Designing a minibinder against a bacterial Nudix hydrolase domain-containing protein

Target sequence: MPILCVDALIVYEGKCLLLLRDNEPAKGTYWFPGGRVKKNELIKDAVLRKVKEETNLTCVFEKIISVEETLFDKQGDMTTDVHTVNVCCLLHPVNIEDLKVDRLHSGFRWVDALDASYHQGINNPLALLGYV

Starting binder sequence: MSLFKIISDKYFTLVWFILDKMGDFGEKGMSYDDIAKMVQKAKSESEIKKIASYVKEYLKKHPDEDPVIIKALKELLEVLKKLLEELKKKQ

Predicted structure:
Amino acid sequence: MPILCVDALIVYEGKCLLLLRDNEPAKGTYWFPGGRVKKNELIKDAVLRKVKEETNLTCVFEKIISVEETLFDKQGDMTTDVHTVNVCCLLHPVNIEDLKVDRLHSGFRWVDALDASYHQGINNPLALLGYV
Amino acid sequence: MSLFKIISDKYFTLVWFILDKMGDFGEKGMSYDDIAKMVQKAKSESEIKKIASYVKEYLKKHPDEDPVIIKALKELLEVLKKLLEELKKKQ
């Protein structure tokens, strides 16, 4: 059964935040902050919660940009393939000076362009925001 | 000098937030782009006072708001106050 997730496109000074994953799936690659939506949790609340957990940022929610999908074959210590449906949300931080990546991520970068190394679930919503 | 040559993206985001919540724009509010256009044109004492009045009203109506947002809005008020003082000196 697919997993409902949120992805946060956090935009500051014309750039969007990506985090370097330190867990499966996709360990060692850059993705948006995000994660699973809980039962009885609104999309807006889920994305704001995950952003605060993963980046220590408090954001205001602007809108949903798109829905992207991921399919990962079994990797590392995973017991099954992973299929996610990711609701991509546009956010704006109000405490940029407090940015601190959690222990599940090993780094971050601010980007202003598409990259061939990014999954289409990253490049598609970036393109919708006007990055090239 | 316009308001937005002297404020960071953080304060612009807060102005957008306040106008969306407190502005008289109907159910949907204003888009980020619409607010950016308004703000790029905002130069007058009356426009800055209106934004400051909205921030004060929001803080009064929402004491349970996220403390980070409350702190940021109070900082915005101080920035707006300084801008108003500078505009009075040019009179």

Every structure and binding effect described here is a computed prediction, and none has been measured.

1. What happens when the binder's aspartate 66 goes to asparagine and valine 68 to isoleucine? Result: The candidate ranks level with the starting design, which remains the incumbent. Neutral Asn66 gives up a loop salt bridge to the target's Lys52 and only grazes its Thr58, while Ile68 packs on target Thr58 and Asn95 as valine does. The bridge may be dispensable.

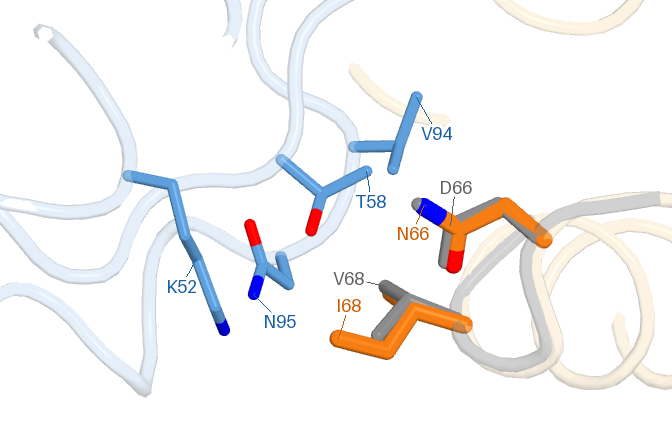
Aspartate 66 to asparagine and valine 68 to isoleucine, with old side chains gray, new ones orange, and target Lys52, Thr58, Val94 and Asn95 blue. These views use one predicted model apiece and draw its polar contacts as dashes; only those that persist from model to model count as bonds in the text.

2. How does the binder fare with leucine 14 to lysine and tyrosine 32 to methionine? Result: Predicted affinity is far lower, and no reliable pose emerges. In the incumbent, Leu14 of helix 1 rests on the target's Val94, and Tyr32 of helix 3 on its Glu62 and His92. Either a charge against valine or the missing ring could be responsible.

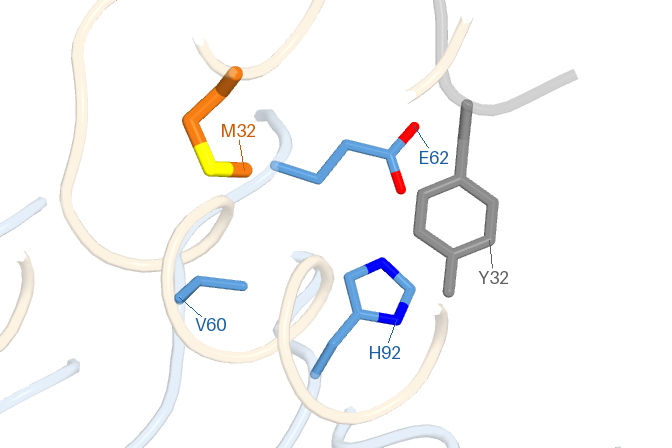
Tyrosine 32 to methionine, overlaid on the earlier pose, with target Val60, Glu62 and His92.

3. What about aspartate 9 to glutamate, leucine 14 to phenylalanine and tyrosine 32 to arginine? Result: This candidate ranks lower, and its placement is uncertain. The incumbent's Asp9 packs on target Tyr12 and Glu13 and hydrogen-bonds to the Glu13 backbone. Arginine might seem a natural partner for target Glu62, but no such pairing can be established.

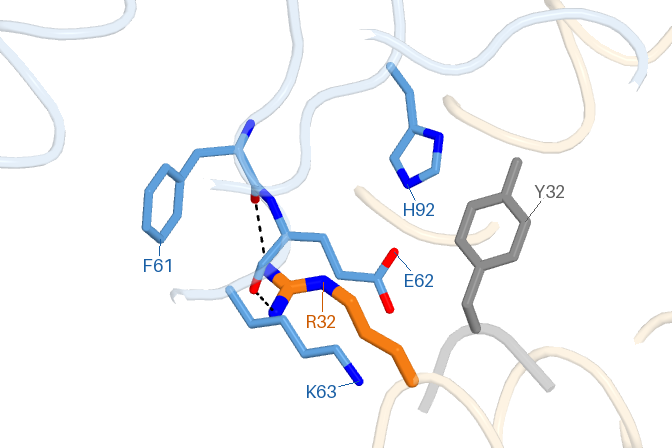
Tyrosine 32 to arginine, with target Phe61, Glu62, Lys63 and His92.

4. Suppose leucine 14 goes to tryptophan and tyrosine 32 to asparagine? Result: The pair is predicted to destabilize the complex greatly, leaving no trustworthy pose. Tryptophan may be too bulky beside target Val94, and asparagine too small to cover target His92.

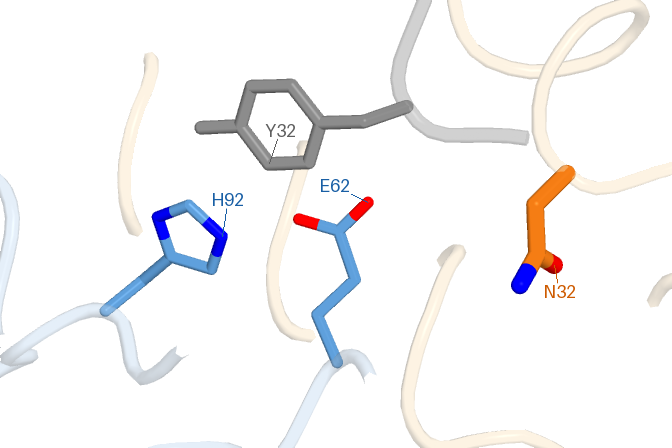
Tyrosine 32 to asparagine, overlaid on the earlier pose, with target Glu62 and His92.

5. What follows from aspartate 9 to proline and valine 68 to threonine? Result: Predicted affinity is essentially unchanged, and the incumbent stays. Both new residues keep the old packing, though Pro9 cannot hydrogen-bond to the target's Glu13 backbone. Binder Tyr32 trades packing on target Glu62 for a backbone hydrogen bond, and the bridge to target Lys52 disappears, again with no net cost.

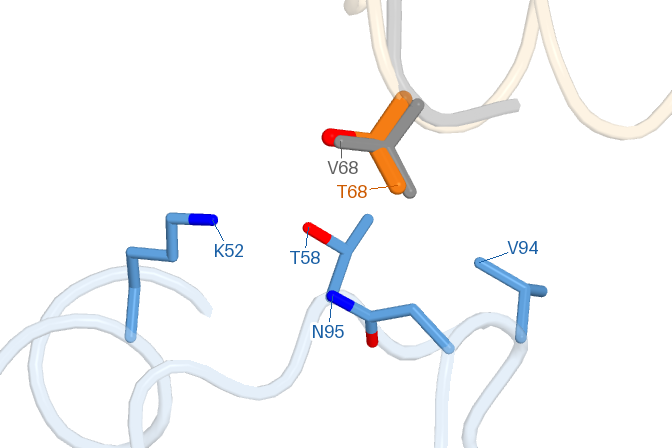
Valine 68 to threonine, with target Lys52, Thr58, Val94 and Asn95.

6. Where do lysine 10 to isoleucine and leucine 14 to methionine leave the binder? Result: It ranks far lower, with no dependable pose. The incumbent's Lys10 shares target Val94 with Leu14 and forms a salt bridge to target Glu97. Both replacements are hydrophobic, so greasiness alone seems insufficient here, and shape may matter.

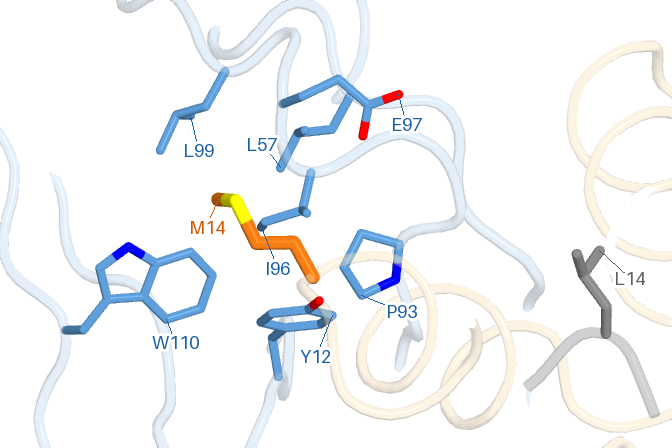
Leucine 14 to methionine, overlaid on the earlier pose, with target Tyr12, Leu57, Pro93, Ile96, Glu97, Leu99 and Trp110.

7. What comes of aspartate 20 to glutamine and glycine 26 to glutamate? Result: The candidate ranks higher and becomes the incumbent. Neither position has a lasting target contact before or after, and binder Lys10 even loses its bridge to target Glu97. The contacts do not explain the gain, though replacing flexible glycine might steady helix 2.

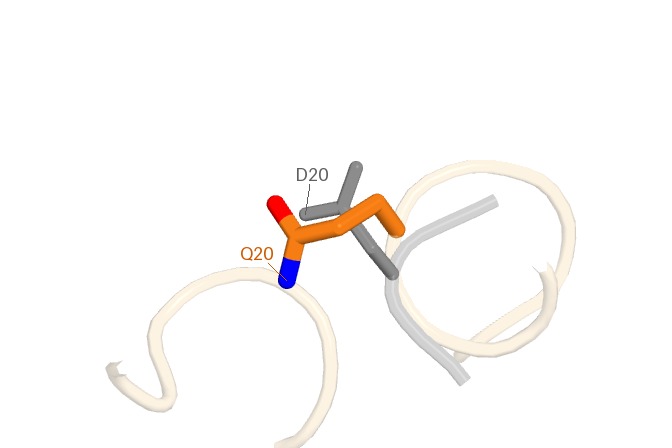
Aspartate 20 to glutamine, with no target residue near enough to draw.

8. How do tyrosine 32 to phenylalanine and alanine 52 to isoleucine compare with this incumbent? Result: The ranking barely moves, and neither is kept. The incumbent's Tyr32 hydrogen-bonds to target His92 and packs on it and Glu62, whereas Phe32 retains only the His92 packing. Binder position 52 makes no steady contact either way. The ring appears to matter more than its hydroxyl.

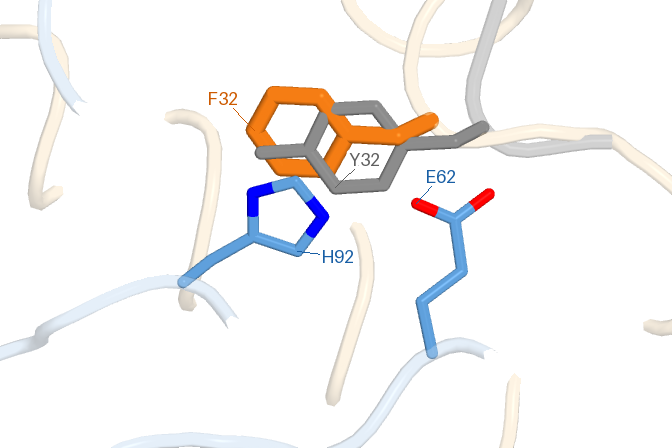
Tyrosine 32 to phenylalanine, with target Glu62 and His92.

9. What is the effect of tryptophan 16 to phenylalanine, aspartate 66 to serine and isoleucine 69 to leucine? Result: Predicted affinity is lower. Binder Trp16 spans the target strand at Val60, Phe61 and Glu62, but Phe16 reaches only Val60. Ser66 swaps the bridge to target Lys52 for a hydrogen bond to Asp98, and Leu69 shifts from target Thr58 to Val94. Binder Gln20 gains a hydrogen bond to the target's Phe61 backbone, apparently too little compensation.

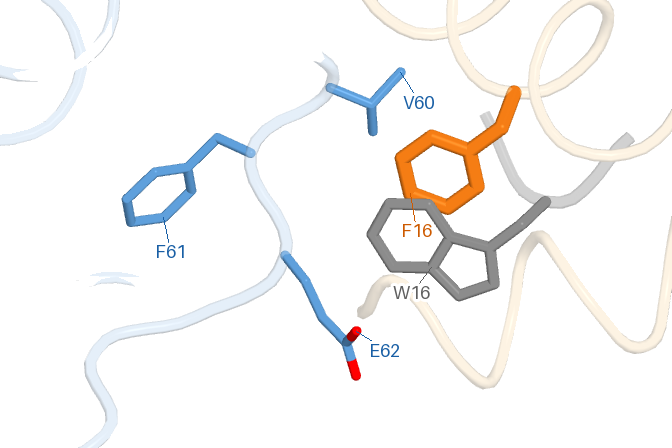
Tryptophan 16 to phenylalanine, with target Val60, Phe61 and Glu62.

10. And tryptophan 16 to tyrosine, phenylalanine 17 to threonine and valine 68 to alanine? Result: Together they are predicted to destabilize the complex severely, and the pose is unresolved. The incumbent's Trp16 and Phe17 both cover target Val60. Shrinking them along with Val68 probably strips away too much nonpolar surface.

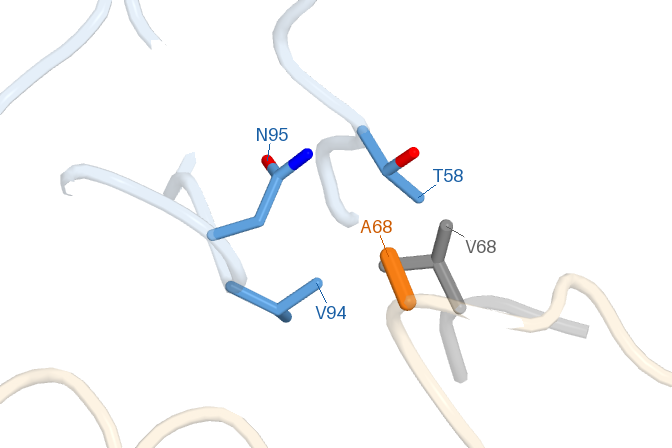
Valine 68 to alanine, with target Thr58, Val94 and Asn95.

11. What if isoleucine 6 to asparagine accompanies tyrosine 32 to phenylalanine? Result: The candidate roughly ties with the incumbent, which stays. Binder position 6, in a loop, has no steady target contact in either form. Phe32 again keeps only its packing on target His92, supporting the idea that the hydroxyl is optional.

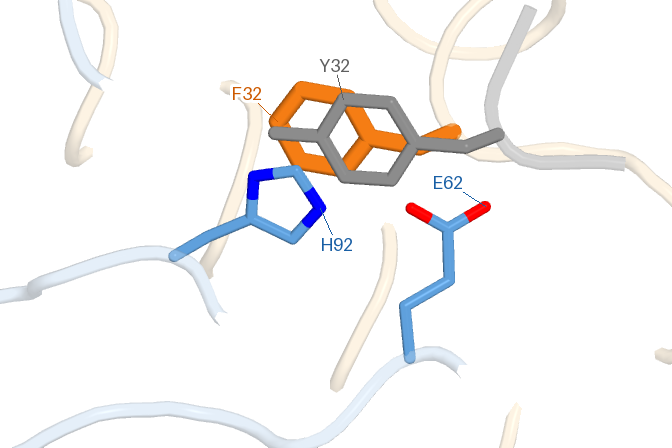
Tyrosine 32 to phenylalanine, with target Glu62 and His92.

12. How does leucine 14 to phenylalanine do alongside aspartate 66 to glutamate? Result: Predicted affinity is much lower, and the binder cannot be placed reliably. Glutamate preserves the charge that pairs with target Lys52, so suspicion falls on Phe14 crowding target Val94, although that change is never tested alone.

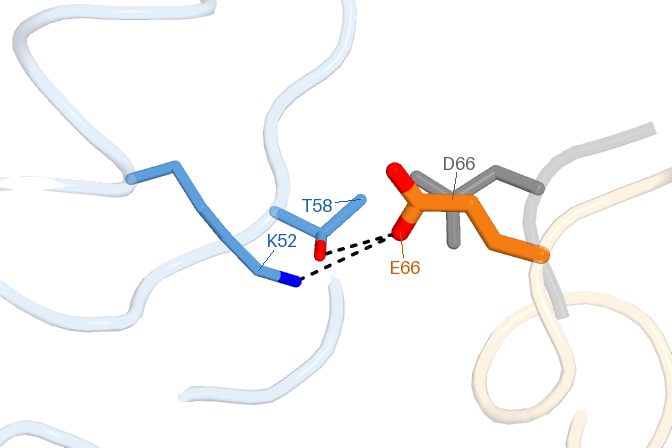
Aspartate 66 to glutamate, with target Lys52 and Thr58.

13. What do tyrosine 32 to glutamate, valine 68 to glutamine and isoleucine 69 to leucine bring? Result: The candidate ranks far lower. Glu32 loses target His92 and sits against the like-charged Glu62, Gln68 loses target Asn95, and Leu69 only brushes target Thr58, Val60 and Val94. Binder Thr13 and Trp16 also leave target Val60. New contacts from binder Asp66 to target Thr58 and binder Ala72 to target Val94 seem unable to offset the repulsion and lost packing.

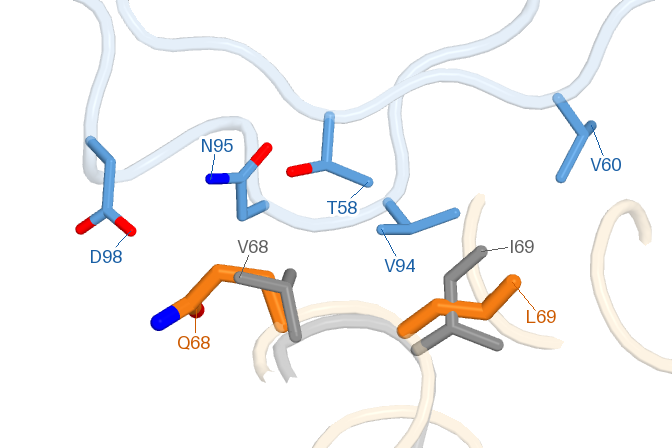
Valine 68 to glutamine and isoleucine 69 to leucine, with target Thr58, Val60, Val94, Asn95 and Asp98.

14. Where does aspartate 66 to tyrosine, with isoleucine 69 to serine, lead? Result: A large destabilization is predicted, with no credible pose. Small, polar serine probably cannot replace isoleucine's packing on target Thr58, and tyrosine puts a bulky ring where a charge meets target Lys52.

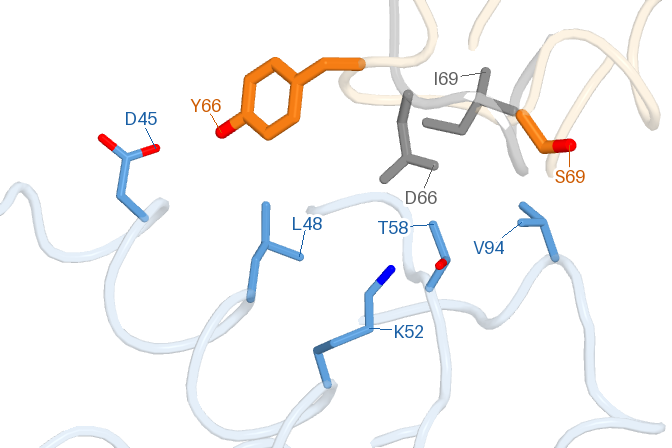
Aspartate 66 to tyrosine and isoleucine 69 to serine, overlaid on the earlier pose, with target Asp45, Leu48, Lys52, Thr58 and Val94.

15. What of phenylalanine 17 to methionine, tyrosine 32 to asparagine and aspartate 66 to threonine? Result: This one ranks far below the incumbent, and its pose is unreliable. It removes the rings that meet target Val60 and His92, plausibly a greater loss than the charge facing target Lys52.

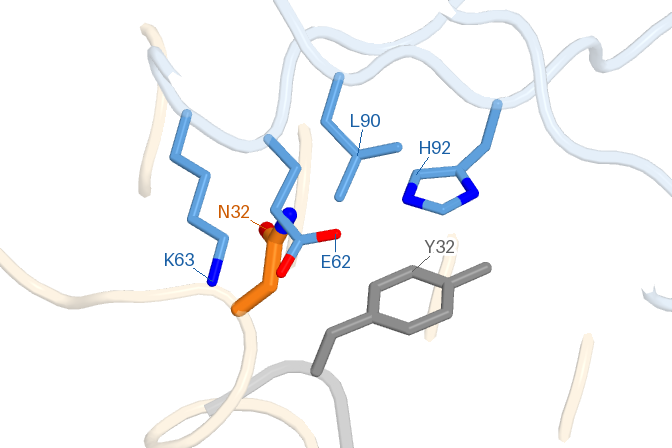
Tyrosine 32 to asparagine, overlaid on the earlier pose, with target Glu62, Lys63, Leu90 and His92.

16. What happens with tryptophan 16 to phenylalanine, tyrosine 32 to phenylalanine and lysine 41 to asparagine? Result: The trio is predicted to stabilize the complex, giving a new incumbent. Phe16 loses target Phe61 but holds Val60 and Glu62. Phe32 still packs on target His92, now without a hydrogen bond to it, and meets Glu62 through a backbone hydrogen bond. Binder position 41 has no steady contact. No single change can take the credit, but Phe16 is evidently tolerated here, so candidate 9 may have suffered from its other changes.

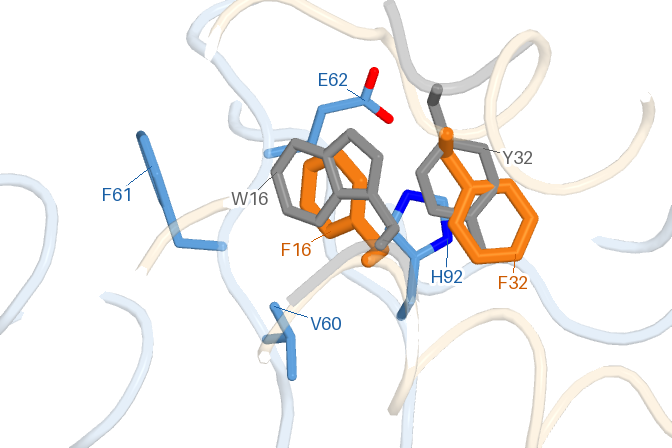
Tryptophan 16 and tyrosine 32 to phenylalanine, with target Val60, Phe61, Glu62 and His92.

17. What do methionine 1 to serine and alanine 36 to lysine do? Result: Predicted affinity is higher, and both are kept. Neither position steadily touches the target. Binder Asp9 gains a backbone hydrogen bond to target Glu13 but also nears its negative charge, so the contacts offer no clear explanation.

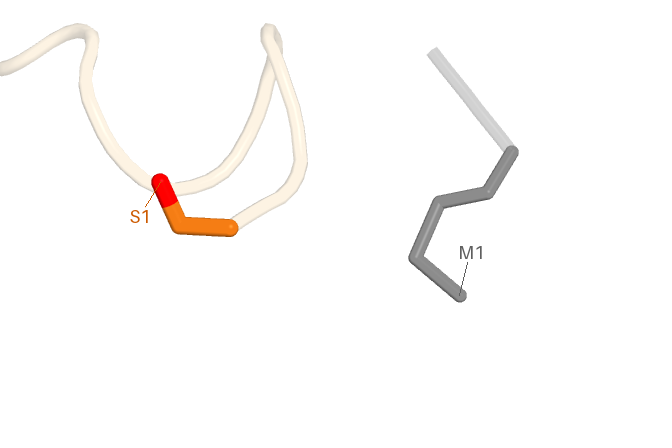
Methionine 1 to serine, with the old binder overlaid on the new pose and no target residue near enough to draw.

The best design combines the changes from candidates 7, 16 and 17, ranks far higher than the start and has a confidently predicted interface.

Final binder sequence: SSLFKIISDKYFTLVFFILQKMGDFEEKGMSFDDIKKMVQNAKSESEIKKIASYVKEYLKKHPDEDPVIIKALKELLEVLKKLLEELKKKQ

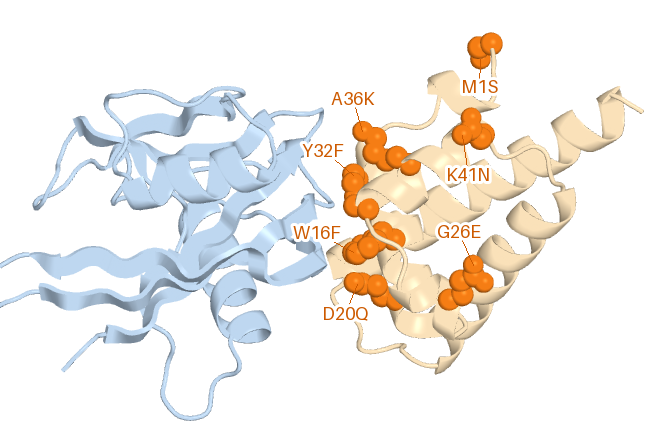
The final complex, with the target pale blue, the binder pale orange and side chains that differ from the start as orange spheres.

What does this target want? The predictions favor nonpolar packing across its Val60, His92 and Val94. Binder helix 1 supplies Thr13 and aromatic rings at 16 and 17 over Val60, and Leu14 against Val94. Position 32 needs a ring against His92, with phenylalanine serving about as well as tyrosine. Helix 5 adds branched side chains at 68 and 69 against target Thr58, Val94 and Asn95, with isoleucine or threonine also tolerated at 68. The polar bonds from binder Asp9, Lys10 and Asp66 look more negotiable.

The predictions argue against replacing the binder's Leu14, Phe17 or Ile69, removing the ring at 32, or putting an acid there beside target Glu62. These cautions are inferences from combined changes. Positions outside the interface also deserve attention, since two of the three predicted gains come from changing only residues with no steady target contact.